Interviewer: The site on our target, a PPC domain-containing protein from the unclassified Parcubacteria group, mixes lysines, arginines and glutamates with oily and aromatic side chains. A binder has to suit both charged and nonpolar neighbours.

The target sequence is: MIVFKKGEDFIPALKRYFQKHKIKSASFFGLGGFLKAELAFYDLKTRKYNEKKFDGPFEVPSLVGNLAQAEGKDFMHIHAVLGKKNFQAFGGHLLSATVGGTLELTILPEAGLSRKLDKGTGLRLLNI

Our starting minibinder, 64 residues with two helices joined by a long loop, is: SPPPPGMTPADREEYADIRMLLDQHRAGAMKDNDNLEQGPLTKKEERDLERDLDALYARAAARR

Predicted structure:
């Protein structure tokens, strides 16, 4: 279990944690809050991302992801759900976020996760 | 570019997929971000796709 503090830039902080501890493959999930976030949606037909910045605060009832190797480089794949003050929820592919009150992340070790380019989607998918 | 004659429906789908990847890469249309599953092709990935494309042409030529 690791905990991120209010105001931290979540994505760089998580990258630093994996690099510091020499972790190359992992699954992870968590919950907490964001002050702001940027999400992406991949259009399978155009093979383009639609990206949007959202000002919070948000509850984060679900954040899931994995760390894998893609062509010899670290790759984090993260999706999050964001809850609004009125309890409506939305989500997508997480590009960036600023931690709200806290973010609590459980990390599970994985053995040799890798990603490979998939012609049919244009995405680097887990090669299992 | 249109697919060459002699391709099966499955070949045409693979051809279109390869062309979309190569065209987007060469046009600089892919976002370079470590947190996205799509991004610019590596040299190896580009070479592998070109090899697959050559194989499609060869199969199509053999059927004509």
């Amino acid at each position: 279990m690791i905990v991120f503090k209010k105001g931290e830039d979540f994505i760089p902080a998580l990258k630093r944690y994996f690099q510091k501890h020499k972790i190359k493959s992992a699954s992870f999930f968590g919950l907490g809050g964001f002050l702001k976030a940027e999400l992406a949606f991949y259009d399978l037909k155009t093979r383009k991302y639609n990206e949007k910045k959202f000002d919070g605060p948000f509850e984060v009832p679900s954040l899931v992801g994995n760390l894998a190797q893609a062509e010899g480089k670290d790759f984090m794949h993260i999706h999050a759900v964001l809850g609004k003050k009125n309890f409506q929820a939305f989500g997508g592919h997480l590009l960036s976020a600023t931690v709200g009150g806290t973010l609590e992340l459980t990390i599970l070790p994985e053995a040799g996760l890798s990603r490979k380019l998939d012609k049919g989607t244009g995405l680097r998918l887990l090669n299992i | 570019s249109p697919p060459p004659p002699g391709m099966t429906p499955a070949d045409r789908e693979e051809y279109a997929d390869i062309r979309m990847l190569l065209d987007q890469h060469r046009a600089g249309a892919m976002k370079d971000n470590d947190n996205l599953e799509q991004g610019p092709l590596t040299k190896k990935e580009e070479r592998d796709l070109e090899r697959d494309l050559d194989a499609l042409y060869a199969r199509a030529a053999a059927r004509r």

How are changes to the binder judged?

Designer: Each round is compared with the parent sequence, the best design so far. All structures and outcomes are computed predictions, with no experimental confirmation.

Interviewer: We begin with asparagine 35 to glutamate and glycine 39 to tyrosine, in the loop. Asn35's backbone hydrogen-bonds to target His93, and Gly39 grazes target Arg124. Would this help or hurt?

Designer: Hurt, the prediction says. Glu35 gains a salt bridge with target Lys15, and Tyr39 lies against target Lys73 and Arg124, but binder Gln24 and Leu36 lose contacts. Those losses may outweigh the gains.

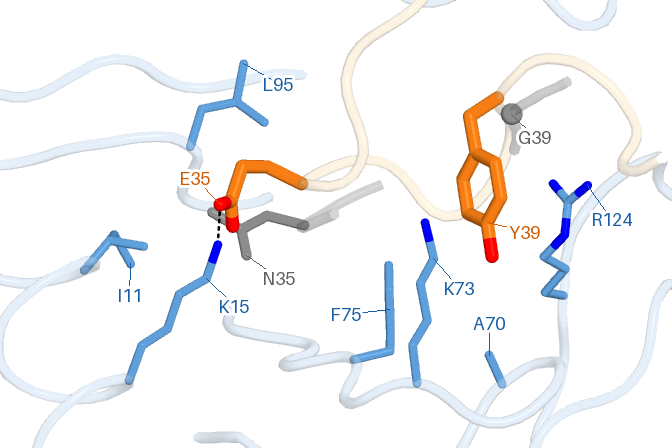
Asparagine 35 to glutamate and glycine 39 to tyrosine near target Lys15, Lys73 and Arg124, with old side chains gray, new ones orange and target residues blue. The close-ups each come from a single predicted structure, whose polar contacts are dashed; the text goes by what most predictions agree on, which may be fewer bonds.

Interviewer: Next, lysine 31 to arginine and asparagine 33 to aspartate. In the loop, Lys31 pairs with target Glu51 and Asn33 brushes target Leu95. Does this variant hold on more tightly?

Designer: Seemingly not; its predicted grip stays similar. Arginine keeps the salt bridge, and Asp33 remains peripheral.

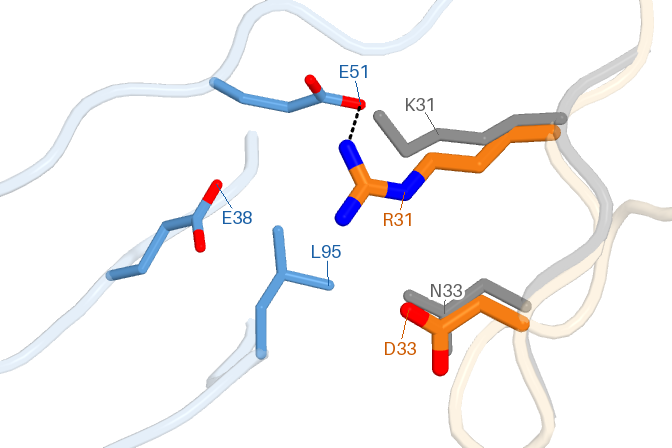
Lysine 31 to arginine and asparagine 33 to aspartate, with target Glu51 and Leu95.

Interviewer: Loop residue Asp34 forms a salt bridge with target Lys15. Is aspartate 34 to glutamate harmful or helpful?

Designer: Neither, apparently. The longer acid makes the same modelled bridge, so the parent sequence stays.

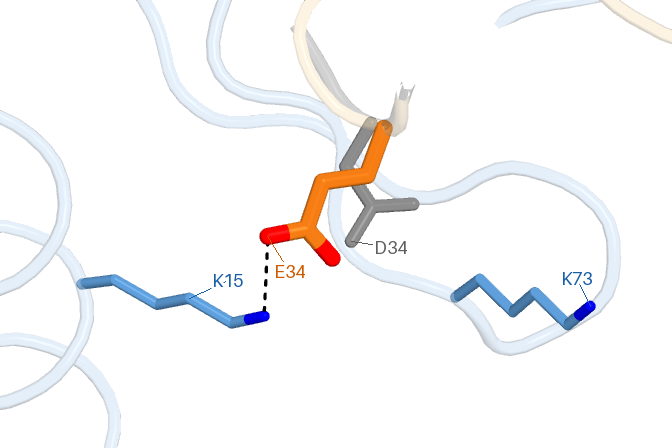
Aspartate 34 to glutamate, with target Lys15 and Lys73.

Interviewer: In the binder's first helix, Asp17 pairs with target Arg47, and both it and Ile18 touch target Lys119. Evaluate aspartate 17 to valine with isoleucine 18 to valine: better, worse or equivalent?

Designer: A worse binder, as predicted, with no reliable placement. Losing the acid could matter, as could valine's poor fit in helices.

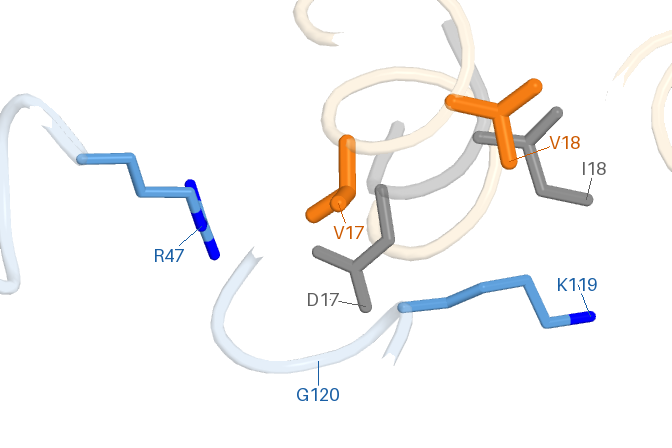
Aspartate 17 to valine and isoleucine 18 to valine, with target Arg47 and Lys119.

Interviewer: Loop residue Glu37 hydrogen-bonds to target His77 and His93 and rests against target Phe75 and Leu123; binder Gly39 hardly participates. How does glutamate 37 to leucine with glycine 39 to lysine compare?

Designer: It probably matches the parent sequence. Leu37 loses the histidine bonds but keeps the packing and reaches target Arg115, while Lys39's backbone bonds to target Arg124. Gains and losses may cancel.

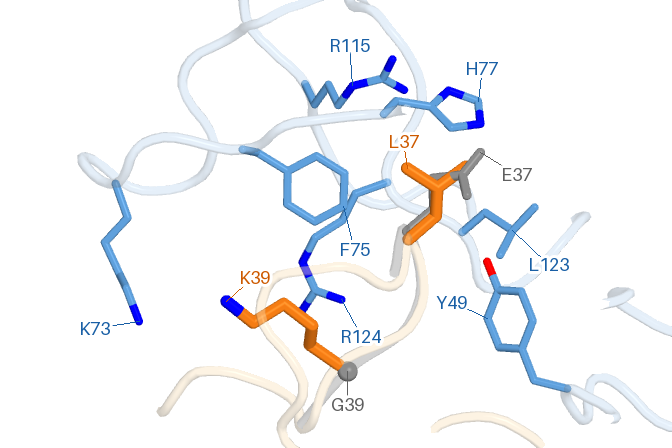
Glutamate 37 to leucine and glycine 39 to lysine, with target Phe75, His77 and Arg124.

Interviewer: In the first helix, Glu14 pairs with target Lys119, and Leu21 nestles against target Leu117, Lys119 and Gly122. Would glutamate 14 to arginine with leucine 21 to lysine help or hurt?

Designer: Hurt badly, in the prediction, and no dependable complex emerges. Both new positive charges could repel target Lys119.

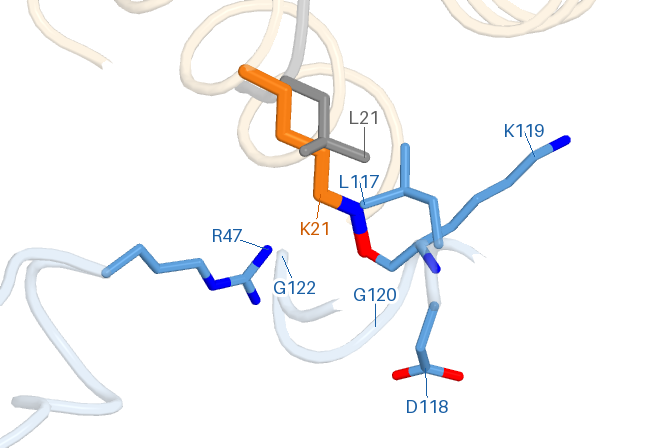
Leucine 21 to lysine, with target Leu117, Lys119 and Gly122.

Interviewer: At those same positions beside target Lys119, does glutamate 14 to lysine with leucine 21 to phenylalanine tighten the hold?

Designer: Seemingly not; the predicted grip loosens greatly, and the placement is uncertain. Charge reversal, crowding by the ring, or both could be responsible.

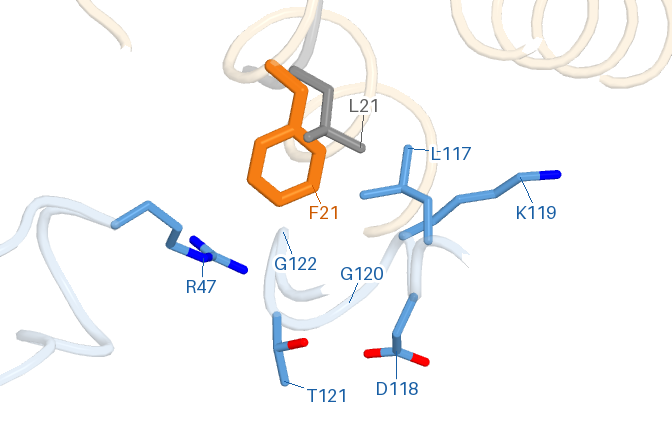
Leucine 21 to phenylalanine, with target Leu117, Lys119 and Gly122.

Interviewer: Loop residue Gln38 touches target Tyr42 and Tyr49 and hydrogen-bonds to target Arg47's backbone. Is glutamine 38 to glycine harmful or helpful?

Designer: Neither, by the prediction. The side-chain contacts vanish, but the backbone bond to target Tyr49 survives. New bonds from the neighbouring backbone to target Arg124 may compensate.

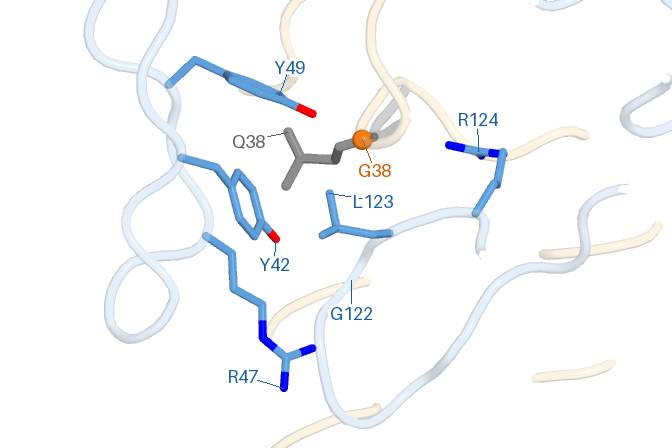
Glutamine 38 to glycine, with target Tyr42, Arg47 and Tyr49.

Interviewer: Glu45, in the second helix, forms a salt bridge with target Arg124 and touches target Leu117 and the like-charged Glu71. Is glutamate 45 to phenylalanine better, worse or equivalent?

Designer: A far worse binder is predicted, without a trustworthy pose. The bridge may be worth more than relief from the nearby negative charge.

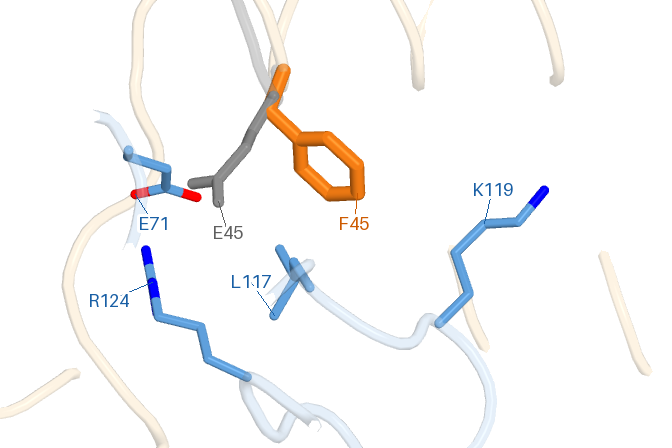
Glutamate 45 to phenylalanine, with target Glu71, Leu117 and Arg124.

Interviewer: Back in the loop, Asn35 bonds to target His93 through its backbone, and Glu37 bonds to target His77 and His93. How does asparagine 35 to methionine with glutamate 37 to aspartate compare?

Designer: It probably outperforms the parent sequence by a wide margin, and both changes carry forward. Met35 keeps the backbone bond and settles against target Ile11, Met76 and Leu95. Asp37 gives up the histidines and hydrogen-bonds to target Tyr49 through its side chain. Covering that oily patch plausibly helps, but the two contributions cannot be separated.

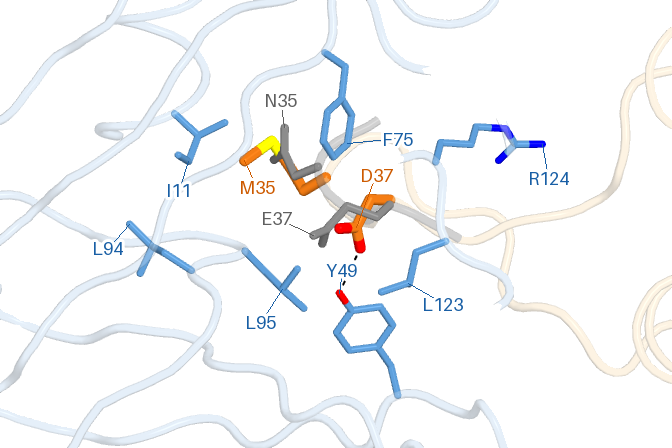
Asparagine 35 to methionine and glutamate 37 to aspartate, with target Ile11, Tyr49 and Leu95.

Interviewer: In the first helix, Asp17 pairs with target Arg47, and Gln24 bonds to target Thr46's backbone. Would aspartate 17 to phenylalanine with glutamine 24 to asparagine help or hurt?

Designer: It is expected to hurt. Phe17 lies against target Arg47, Lys119 and Gly120, while the shorter Asn24 makes no lasting contact. The packing seemingly cannot replace the lost polar interactions.

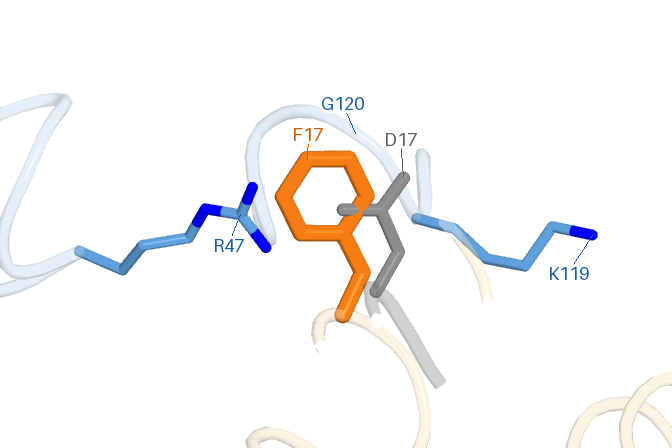
Aspartate 17 to phenylalanine, with target Arg47, Lys119 and Gly120.

Interviewer: In the loop, Lys31 now bonds to target Tyr49's backbone as well as Glu51, and Leu41 skims target Leu117 and Arg124. Does lysine 31 to arginine with leucine 41 to methionine hold more tightly?

Designer: Seemingly not; the computed grip loosens. Arg31 keeps the salt bridge but loses the backbone bond. Met41 meets target Leu117 while binder Leu21 leaves it, so one contact may simply displace another.

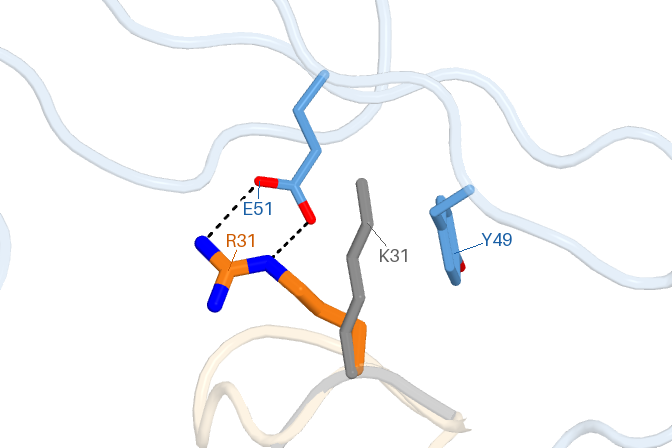
Lysine 31 to arginine, with target Tyr49 and Glu51.

Interviewer: Binder Met35 covers target Ile11, Met76 and Leu95. Is methionine 35 to phenylalanine harmful or helpful?

Designer: Harmful, apparently. The modelled ring touches target Ile11 and Lys15 but misses Met76 and Leu95. A flexible chain probably follows this patch better than a rigid ring.

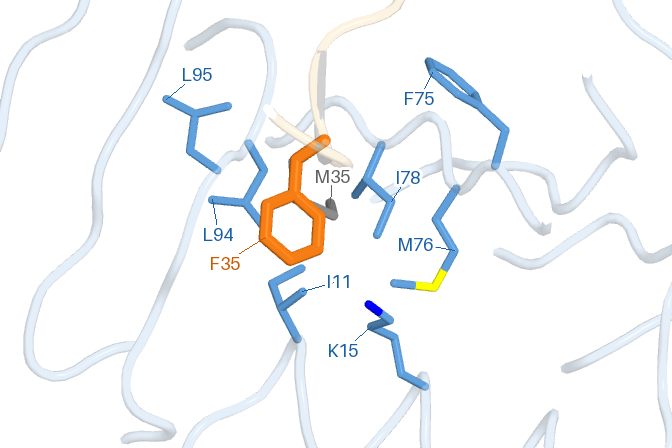
Methionine 35 to phenylalanine, with target Ile11, Lys15, Met76 and Leu95.

Interviewer: With Met35 on that patch and binder Glu45 paired with target Arg124, evaluate methionine 35 to leucine plus glutamate 45 to tryptophan: better, worse or equivalent?

Designer: Far worse, by the prediction. Leu35 keeps methionine's contacts. Trp45 touches target Glu71, Lys116 and Leu117 but has no salt bridge. That loss is the likelier cause, though leucine is not tested alone.

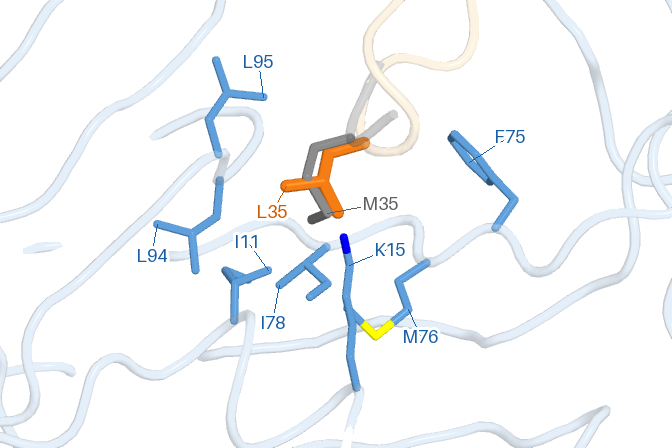
Methionine 35 to leucine, with target Ile11, Met76 and Leu95.

Interviewer: Loop residue Pro40 bonds to target Arg124 through its backbone. How does proline 40 to glycine compare?

Designer: It probably falls far below the parent sequence. That bond persists, but the binder shifts: its Asp34 loses target Lys15, its Met35 loses target His93, and its Leu21 loses target Leu117. Proline restricts the backbone and glycine frees it, so stiffness here may position distant contacts.

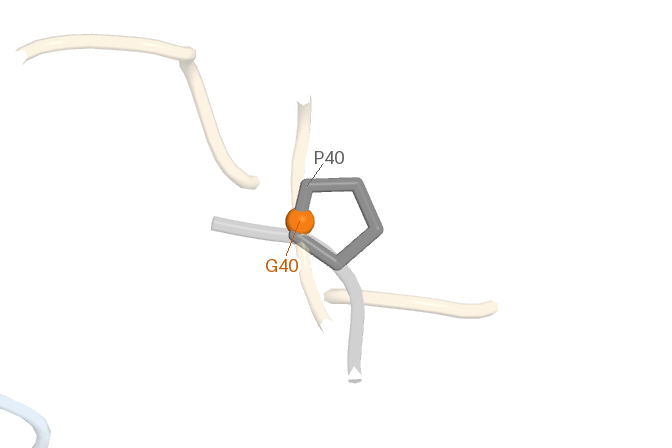
Proline 40 to glycine, with no target residue close enough to be drawn.

Interviewer: Binder Leu21 rests on target Leu117 and Lys119, and loop residue Leu36 on target Tyr49 and Leu95. Would leucine 21 to phenylalanine with leucine 36 to tryptophan help or hurt?

Designer: Hurt greatly, the prediction suggests, leaving the binding arrangement unresolved. Either ring may be too bulky. Both variants containing Phe21 fare badly, but each carries another change.

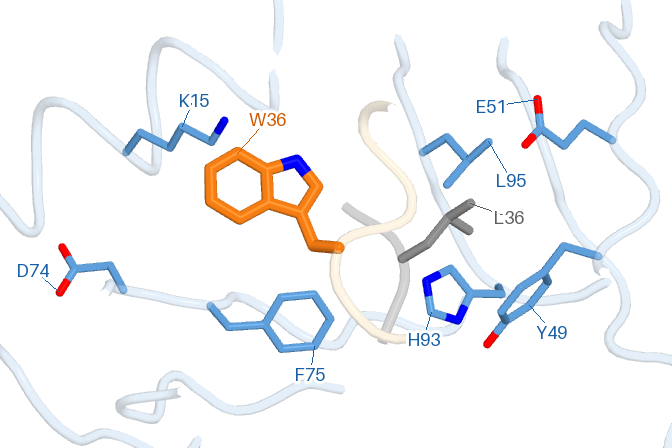
Leucine 36 to tryptophan, laid onto the earlier design's pose, with target Tyr49, His93 and Leu95.

Interviewer: Binder Glu45 sits by target Glu71 while pairing with target Arg124. Does glutamate 45 to lysine give a tighter hold?

Designer: Seemingly not; the predicted grip weakens sharply. Lys45 touches target Leu117, loses the bridge to Arg124 and forms none with Glu71. Every replacement tried here removes the acid, which points to that charge pair as important.

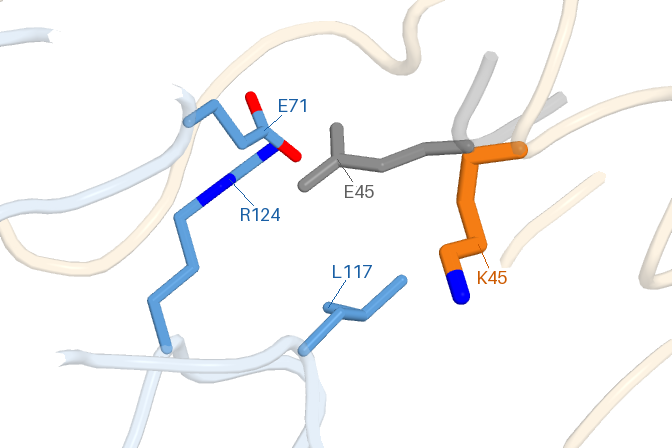
Glutamate 45 to lysine, with target Glu71, Leu117 and Arg124.

Interviewer: Met20, in the first helix, leans on target Arg47. Is methionine 20 to tryptophan harmful or helpful?

Designer: Helpful, according to the prediction, and it joins the parent sequence. Trp20 still meets target Arg47, and a broad aromatic face may suit arginine's flat, positive group. Binder Gln24 switches from target Thr46 to Lys48, binder Ala29's backbone bonds to that lysine too, and binder Thr42 gains a hydrogen bond to target Glu71.

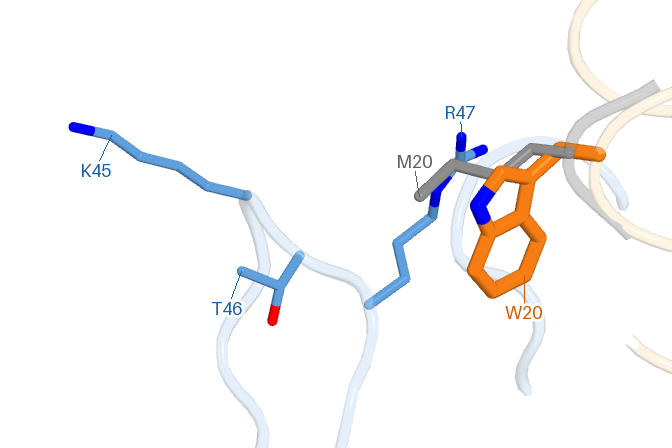
Methionine 20 to tryptophan, with target Lys45, Thr46 and Arg47.

Interviewer: Binder Lys31 still engages target Glu51 and Tyr49. Evaluate lysine 31 to arginine alone: better, worse or equivalent?

Designer: Equivalent, as computed, so lysine stays. The bond to target Tyr49's backbone goes but the salt bridge remains, suggesting that either positive side chain serves.

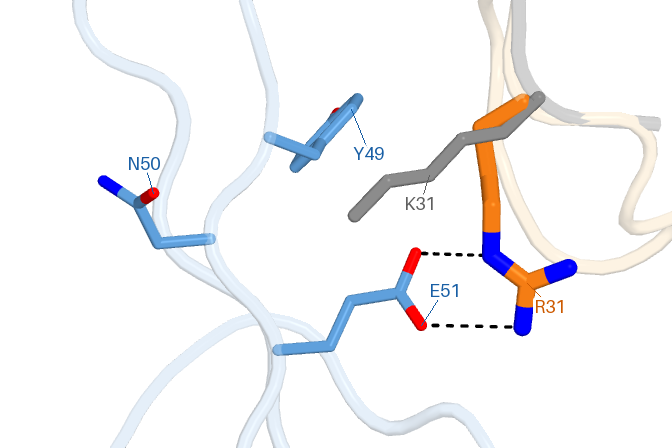
Lysine 31 to arginine, with target Tyr49, Asn50 and Glu51.

Interviewer: Which design comes out best overall?

Designer: The one carrying asparagine 35 to methionine, glutamate 37 to aspartate and methionine 20 to tryptophan. It is predicted to be far better than the start, with a confidently modelled interface.

Its sequence is: SPPPPGMTPADREEYADIRWLLDQHRAGAMKDNDMLDQGPLTKKEERDLERDLDALYARAAARR

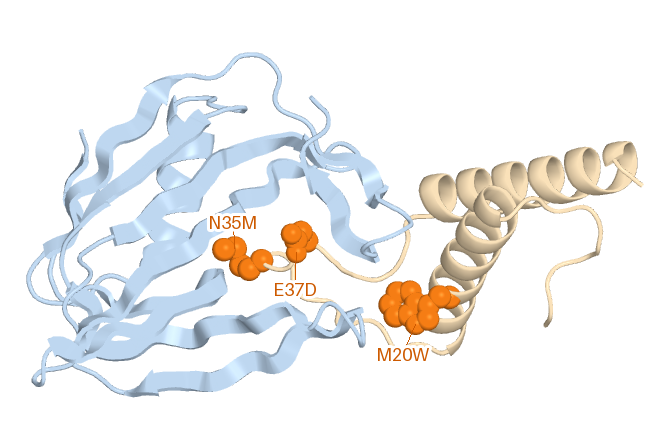
The whole final complex, with the target pale blue, the binder pale orange and side chains that differ from the start as orange spheres.

Interviewer: So what does this target want from a binder?

Designer: In the loop, the predictions favor flexible, nonpolar Met35 against target Ile11, Met76 and Leu95, together with Asp37 bonding to target Tyr49, and a rigid Pro40. On the helices, they favor aromatic Trp20 against target Arg47 and acidic Glu45 facing target Arg124.

They also support keeping the acids Glu14 and Asp17 near target Lys119 and Arg47, and leucines at binder positions 21 and 36, though that evidence comes from paired changes. There is more freedom at binder positions 31 and 34, which accept like-charged replacements, and at 38, which tolerates glycine in the starting design.

The predictions disfavor phenylalanine at 35, glycine at 40, losing the acid at 45 and, less certainly, positive charges facing target Lys119 or large rings in place of those leucines. They give little reason to buy new packing at the cost of the helices' salt bridges.